Fitting a nanobody to an integrase DNA-binding domain

How does a binder grip a surface that is partly greasy and partly charged? This site combines helical leucines, strands rich in arginine and alanine, and a loop bearing a glutamate. Burying it means covering its nonpolar parts without stranding its polar groups.

The target is an integrase DNA-binding domain-containing protein from Xanthomonadaceae, possibly just one domain of it: MLTDTKLRSLKPRASVYRMADCTGLAIEVRPTGSKQWRCRYRFAGKANMAALGEYPSMSLQQARAERDRLRALLKGG

The starting nanobody is: QVQLVESGGGLVQPGGSLRLSCAASGFTVLFYSMYWVRQAPGKGPEWLSHMFSFTNYVKYTDSVKGRFTISRDNAKNTLYLQMNSLKPDDTAVYYCVAVDENDGPRQYWGQGTQVTVSS

Co-folded model of the target and the binder:
């Protein structure tokens, strides 16, 4: 699982990389230094990936809430 | 068939306002990263704003912050760009772009709508 300490410590690399939280949520670190919230989900039988927002303006708590909202939307769906 | 159709462009005076629309079909805009991109004659594309998928999180390039507002109407499957305080430098063709964030980015572009800001 991710923490704010870990998130703040993540540095850009030559290529994009991701660090998983849980339940499909991950942080994607781009070479520019941008940190984007990503969430895997399934829709219409296909695996998909969403871009939910950016850290730190979207906090870890907010990203987890948006992941939960996304999953609830797809179950209702 | 994925399709994006921009509208709402036109000729306006400096300081004026326009609202661009992007009607989408063949996919649900809520599920995609949606962008407004503009291209002025002889210049490369400028990616102005990003509406992130599933959330109300939005991002703007510095040149349009505070003047432009991106929004999404899920019931109409439509993306909007409200443009205020327009300047001659905003003259360009404006495109709506949908990006599939899955395996390698796949981009879907509309045909564009012309915005001309001139006194």
């Amino acid at each position: 699982m991710l923490t704010d300490t870990k998130l703040r410590s993540l540095k850009p690399r030559a290529s994009v990389y991701r660090m998983a939280d849980c339940t499909g949520l991950a942080i994607e670190v781009r070479p520019t230094g941008s940190k984007q919230w990503r969430c895997r989900y399934r829709f219409a039988g296909k695996a998909n990936m969403a871009a939910l927002g950016e850290y730190p303006s979207m906090s870890l708590q907010q990203a987890r809430a948006e992941r939960d909202r996304l999953r609830a939307l797809l179950k209702g769906g | 068939q994925v399709q994006l159709v921009e509208s709402g462009g036109g000729l306006v005076q400096p300081g004026g306002s326009l609202r661009l629309s992007c009607a989408a079909s063949g996919f649900t805009v809520l599920f995609y990263s949606m962008y407004w991109v503009r291209q002025a004659p002889g210049k490369g594309p400028e990616w102005l704003s990003h509406m992130f998928s599933f959330t109300n999180y939005v991002k703007y390039t510095d040149s349009v912050k505070g003047r432009f507002t991106i929004s999404r109407d899920n019931a109409k499957n439509t993306l909007y760009l409200q443009m205020n305080s327009l300047k001659p430098d905003d003259t360009a063709v404006y495109y709506c772009v949908a990006v599939d964030e899955n395996d390698g980015p796949r981009q879907y572009w509309g045909q564009g709508t012309q915005v001309t800001v001139s006194s």

All structures and binding effects here are model predictions, not experimental findings. Residues are numbered sequentially along each chain. Each step edits the incumbent, the best design so far.

Step 1. Which better describes the S33E variant, edited in CDR1: a stronger predicted binder than the starting design, or a weaker one?

Result: A stronger one, and it becomes the incumbent. Binder Ser33 only grazes target Ala51. Glutamate rests against that alanine and forms a salt bridge with target Arg38, while binder Glu101 stops packing against the arginine. The new charge pair plausibly explains the gain.

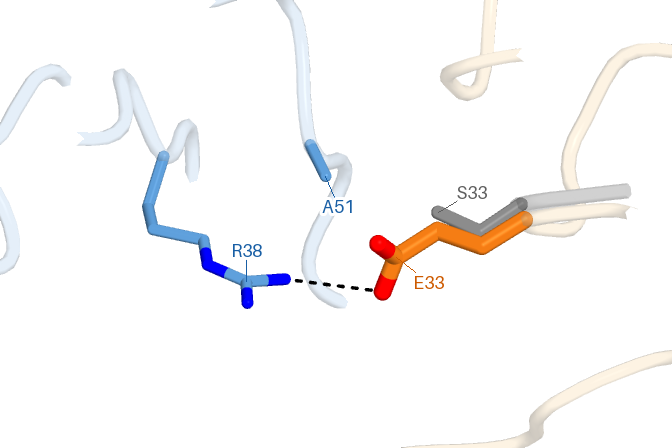
S33E beside target Arg38 and Ala51, with the old side chain gray, the new one orange and target residues blue. Dashes in these pictures mark polar contacts in a single prediction; only those that persist from model to model count as bonds in the text.

Step 2. Is predicted binding diminished in the E33D variant?

Result: Yes, greatly, so Glu33 stays. The model cannot place this variant reliably. Aspartate is one carbon shorter and may hold its charge near target Ala51 without reaching Arg38, a potentially costly burial.

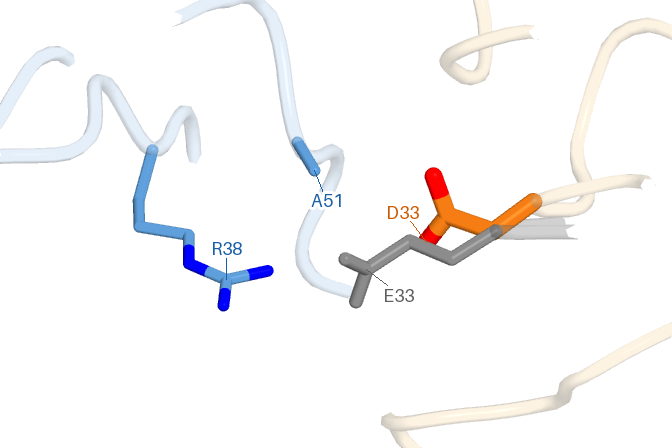
E33D with target Arg38 and Ala51.

Step 3. Is the variant with F31V in CDR1 and Y57R in CDR2 predicted to bind less well than the incumbent?

Result: Yes, far less well, and both edits are dropped. Binder Phe31 only brushes target Tyr41, Leu70 and Leu73, whereas Tyr57 lies across target Gly53, Glu54, Ser57 and Met58 and hydrogen-bonds to the serine. No dependable pose emerges. Losing the tyrosine ring is the likelier cause, but the edits are not separated.

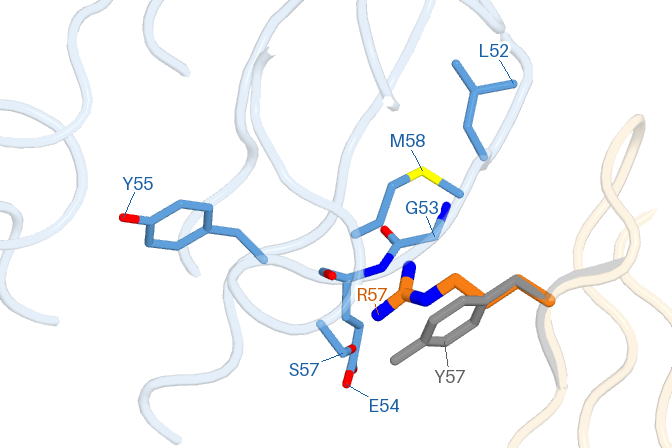
Y57R, laid onto the earlier pose, near target Gly53, Glu54, Ser57 and Met58.

Step 4. Is the F52M variant, edited in CDR2, predicted to be better, worse or the same for binding?

Result: Much worse, so Phe52 remains. Its ring covers target Gln36, Ala51, Leu52, Gly53 and Glu54. Methionine is also nonpolar, but its flexible chain probably cannot replace a flat face, and the variant's placement is uncertain.

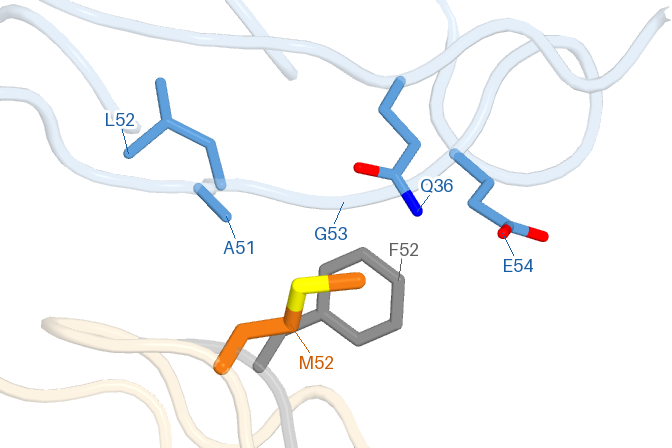
F52M with target Gln36, Ala51, Leu52, Gly53 and Glu54.

Step 5. Suppose you are deciding whether to order the Y57F variant. Is it expected to bind better or worse than the incumbent?

Result: Better, and Phe57 is carried forward. The hydrogen bond to target Ser57 disappears, yet the ring still covers target Gly53, Glu54, Ser57 and Met58. Perhaps the hydroxyl's bond does not repay the cost of stripping away its water.

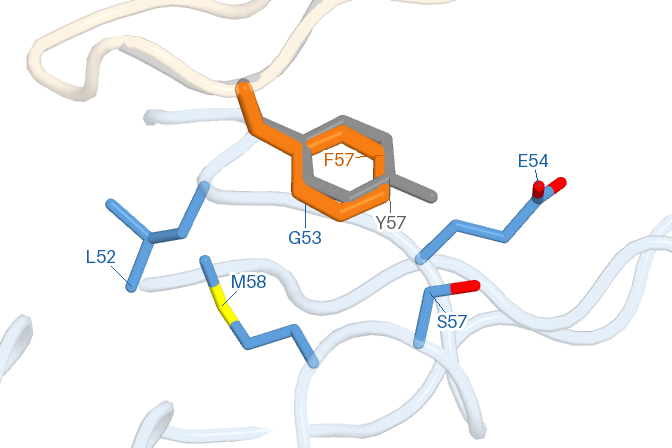
Y57F with target Gly53, Glu54, Ser57 and Met58.

Step 6. Would Y32R in CDR1 together with F54W in CDR2 be expected to raise or lower binding?

Result: Raise it, most likely, and both join the incumbent. Binder Phe54 sits against target Leu52, Arg69 and Leu70. Tryptophan keeps Leu70, adds Ala50 and Tyr41, and hydrogen-bonds to Tyr41, while its backbone bonds to target Arg69. Binder Phe31 also settles against target Phe43. Neither residue at binder position 32 makes a lasting contact here, which points toward the larger ring without isolating it.

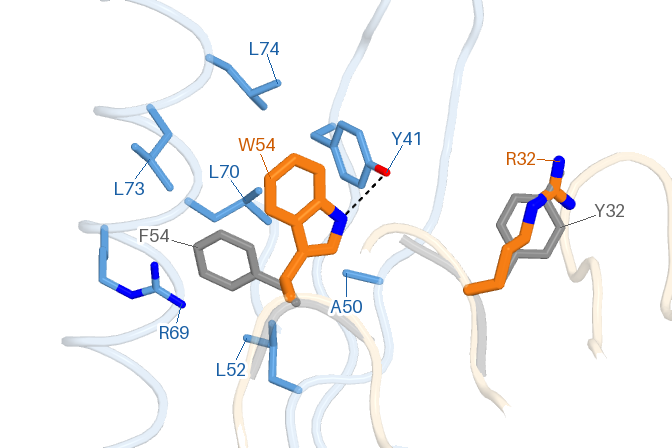
F54W and Y32R, with target residues including Tyr41, Ala50, Arg69 and Leu70.

Step 7. Is the T55Y variant, edited in CDR2, a stronger or a weaker predicted binder than the incumbent?

Result: A far weaker one, and it is discarded. Binder Thr55 hydrogen-bonds to the backbone of target Leu52 and nestles against Leu52 and Glu66. Tyrosine gives no trustworthy pose, presumably because it is too bulky and carries its hydroxyl too far out.

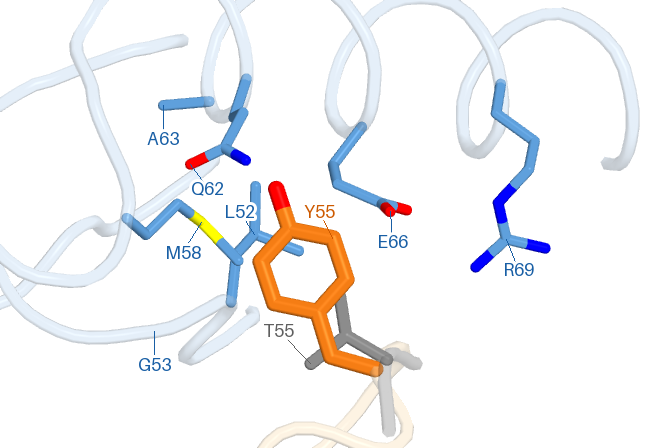
T55Y, laid onto the earlier pose, near target Leu52, Met58 and Glu66.

Step 8. Do W54L and F57R together diminish predicted binding?

Result: Yes, severely, and neither is kept. The binder gives up one ring beside target Tyr41 and Leu70 and another over target Gly53 and Met58, and the model finds no convincing arrangement. Either loss could be responsible.

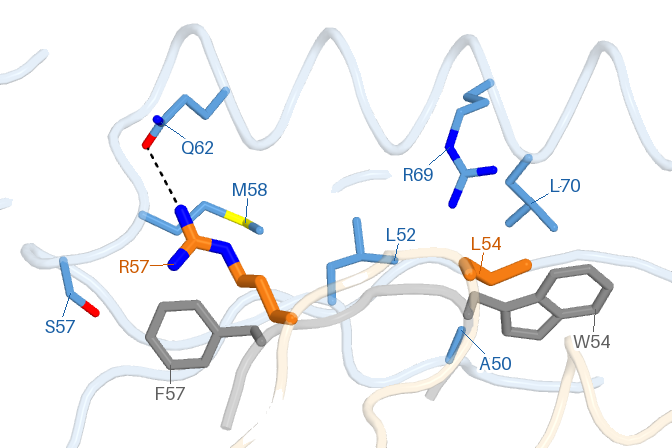
W54L and F57R, with target residues including Ala50, Leu52, Met58 and Leu70.

Step 9. Is the F52L variant expected to bind less well than the incumbent?

Result: Yes, much less well, so Phe52 stays. Leucine leaves the docking unresolved. Like methionine, it lacks the broad ring that spans target Gln36, Ala51, Leu52 and Gly53, suggesting that shape matters beyond greasiness.

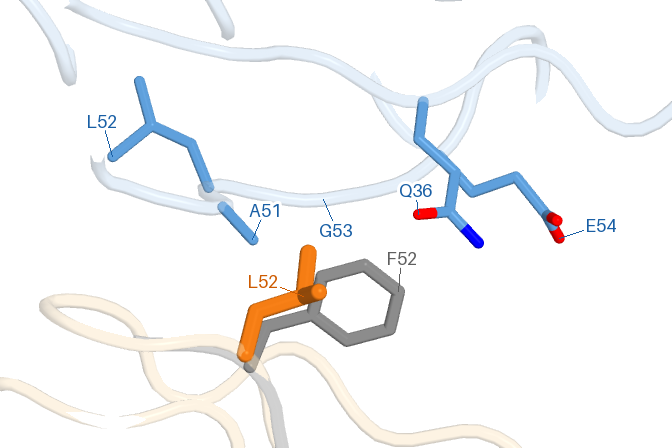
F52L, laid onto the earlier pose, near target Gln36, Ala51, Leu52 and Gly53.

Step 10. For predicted binding, is the W54M variant better, worse or the same?

Result: Far worse, and Trp54 is retained. Methionine keeps the backbone bond to target Arg69 and still touches Leu70, but loses Ala50 and both the packing and hydrogen bond with Tyr41. It apparently leaves this part of the site underfilled.

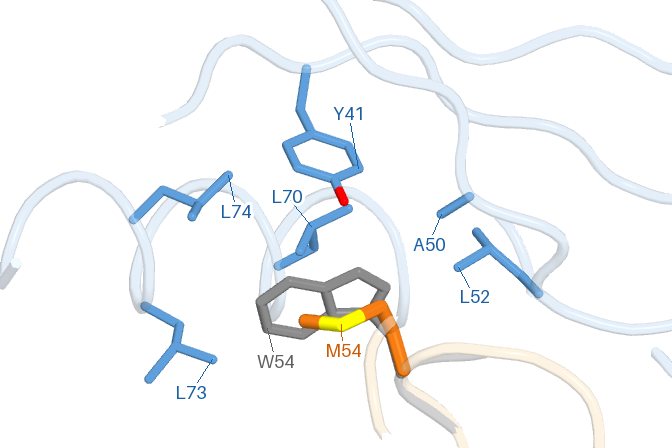
W54M, with target residues including Tyr41, Ala50 and Leu70.

Step 11. Before ordering the T55R variant, should you expect better or worse binding than the incumbent's?

Result: Worse; predicted binding drops sharply, so Thr55 stays. Arginine could in principle pair with target Glu66, but no reliable pose appears. It probably crowds the space, and it lacks threonine's short reach to the target Leu52 backbone.

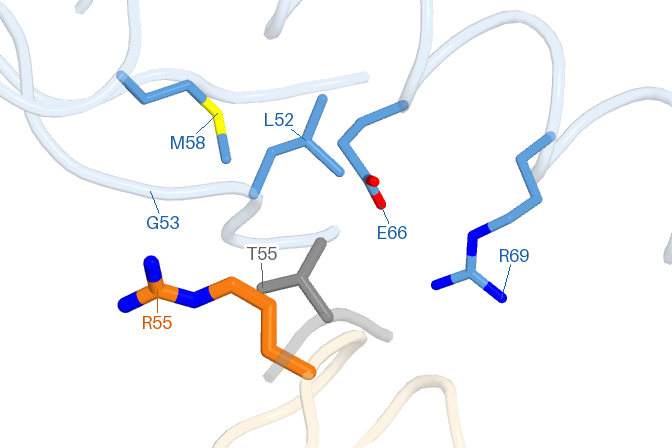
T55R, with target residues including Leu52, Glu66 and Arg69.

Step 12. Would F52W together with N102D in CDR3 be expected to raise or lower binding?

Result: Lower it, and by a lot; both are dropped. The variant has no settled placement. Tryptophan may overfill the patch around target Gly53, or aspartate may fail to replace binder Asn102's hydrogen bonds to target Asn48 and the Met49 backbone. This step cannot tell which.

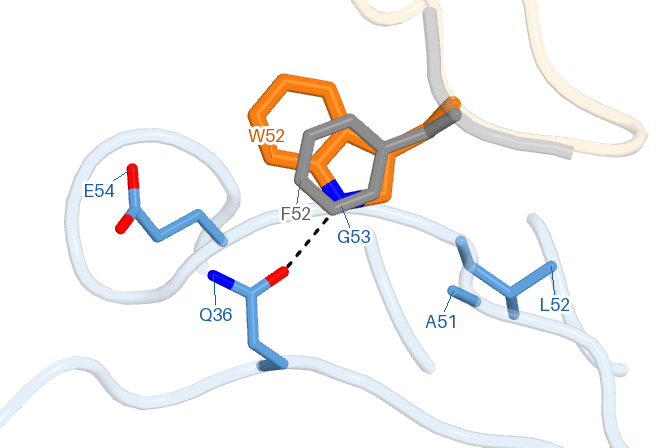
F52W with target Gln36, Ala51, Leu52, Gly53 and Glu54.

Step 13. Which better describes the T55K variant: a stronger predicted binder than the incumbent, or a weaker one?

Result: A much weaker one, leaving Thr55 in place. Lysine, like tyrosine and arginine, cannot be positioned with confidence. A complementary charge seems little use near target Glu66 if the side chain does not fit beside target Leu52.

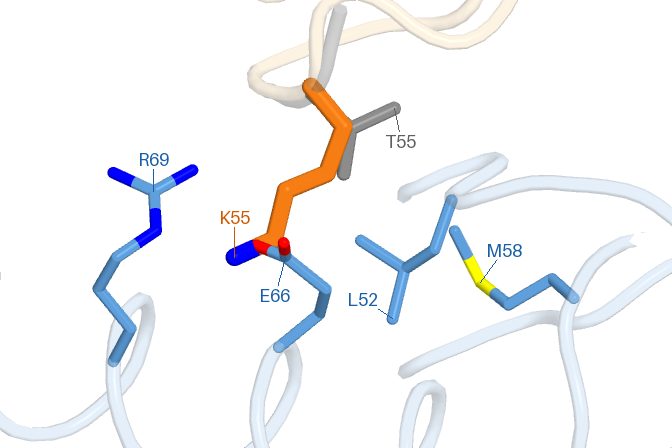
T55K, laid onto the earlier pose, near target Leu52, Met58, Glu66 and Arg69.

Step 14. Is predicted binding diminished in the N102L variant?

Result: No, it is about the same, and the incumbent keeps Asn102. Leucine trades the hydrogen bonds to target Asn48 and the Met49 backbone for packing against Ala47 and Asn48. Polar and nonpolar contacts seem roughly interchangeable here.

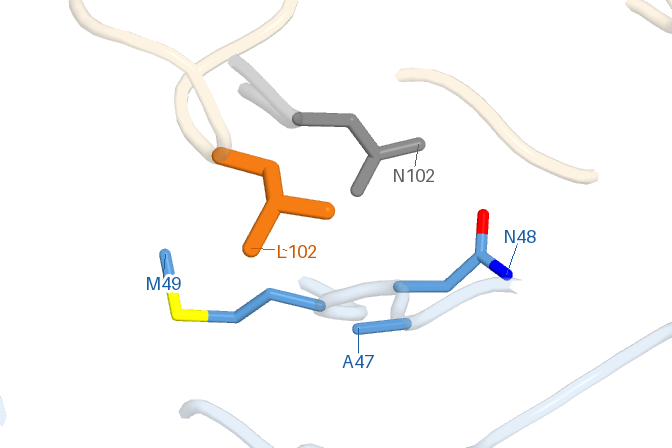
N102L with target Ala47, Asn48 and Met49.

Step 15. Is the E33S variant, a return to the starting residue, predicted to bind less well than the incumbent?

Result: No, about as well, and Glu33 is kept. Serine loses the salt bridge to target Arg38 and scarcely meets Ala51, but binder Glu101 now pairs with Arg38 and leans on target Met49. That compensation may explain the tie, although the same swap mattered in step 1. Neutral serine also avoids the stranded charge suspected for aspartate.

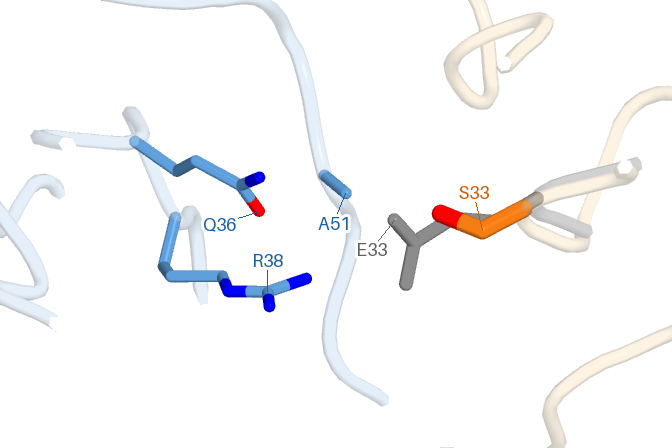
E33S with target Gln36, Arg38 and Ala51.

Step 16. Is the T55S variant modelled as better, worse or the same for binding?

Result: Worse, though less drastically than the larger replacements, and Thr55 stays. Serine preserves the hydrogen bond and packing with target Leu52 but loses touch with Glu66. Threonine's methyl group apparently completes the fit.

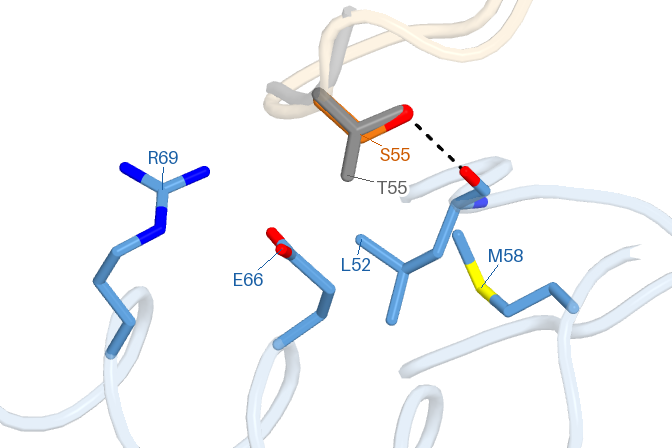
T55S, with target residues including Leu52 and Glu66.

Step 17. If you ordered the variant with F31I and N102T, would you expect better or worse binding than the incumbent's?

Result: Better; predicted binding improves, and both edits are adopted. Binder Ile31 gives up phenylalanine's contact with target Phe43 and only skims Tyr41 and Asn48. Thr102 loses the hydrogen bond to target Asn48 but keeps one to the Met49 backbone, packs against Ala47 and Asn48, and bonds through its own backbone to target Arg40. Binder Glu101 gains salt bridges with target Arg18 and Arg30, despite nearing the like-charged Glu28. CDR3 looks better seated, but neither edit alone can claim the credit.

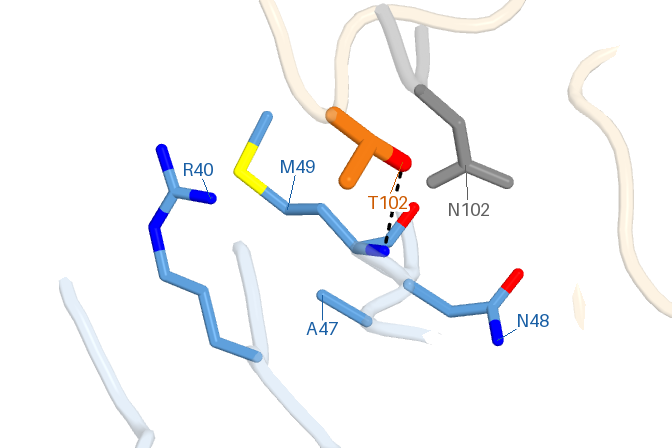
N102T with target Arg40, Ala47, Asn48 and Met49.

Step 18. Relative to the incumbent, would F57L be expected to raise or lower binding?

Result: Lower it substantially, so Phe57 remains. Leucine holds on to target Met58 but loses Gly53, Glu54 and Ser57, and binder Phe52 slips off target Gln36. A flat ring seems necessary to span this stretch and may also brace its neighbor.

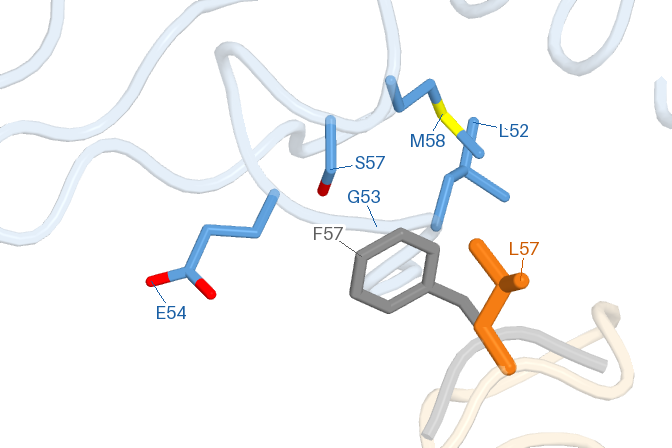
F57L, with target residues including Gly53, Glu54, Ser57 and Met58.

The best design overall comes from step 17 and carries F31I, Y32R, S33E, F54W, Y57F and N102T. It is predicted to bind far better than the start, with a confidently modelled interface.

Its sequence is: QVQLVESGGGLVQPGGSLRLSCAASGFTVLIREMYWVRQAPGKGPEWLSHMFSWTNFVKYTDSVKGRFTISRDNAKNTLYLQMNSLKPDDTAVYYCVAVDETDGPRQYWGQGTQVTVSS

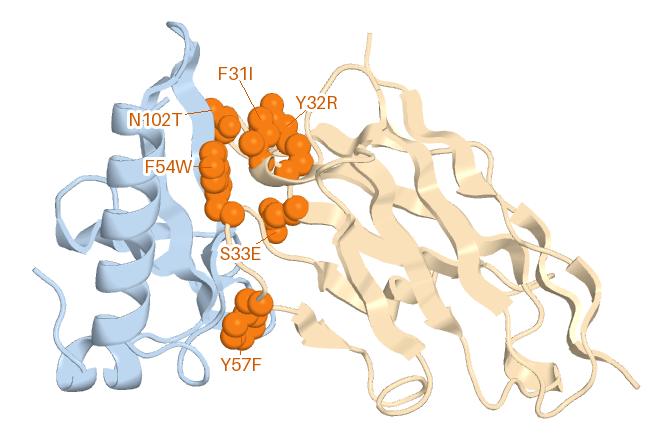
The final complex, with the target pale blue, the binder pale orange and side chains that differ from the start as orange spheres.

What does this target want? The predictions favor an aromatic CDR2: phenylalanine at binder position 52 over target Ala51 to Gly53, tryptophan at 54 beside target Tyr41 and the helical leucines, and phenylalanine at 57 against target Gly53 and Met58. Threonine suits position 55, where it bonds to the target Leu52 backbone and reaches Glu66. Binder Ser53 bonds to the target Ala51 backbone and Lys59 pairs with target Glu54, though neither is tested by an edit.

Around that core, the predictions favor glutamate facing the target's arginines, with binder Glu33 or Glu101 serving Arg38. Position 102 is more forgiving, and the best design pairs threonine there with Ile31, while its Arg32 hydrogen-bonds to target Asn48. The predictions argue against aspartate at binder position 33, long or bulky side chains at 55, and nonaromatic replacements at 52, 54 or 57.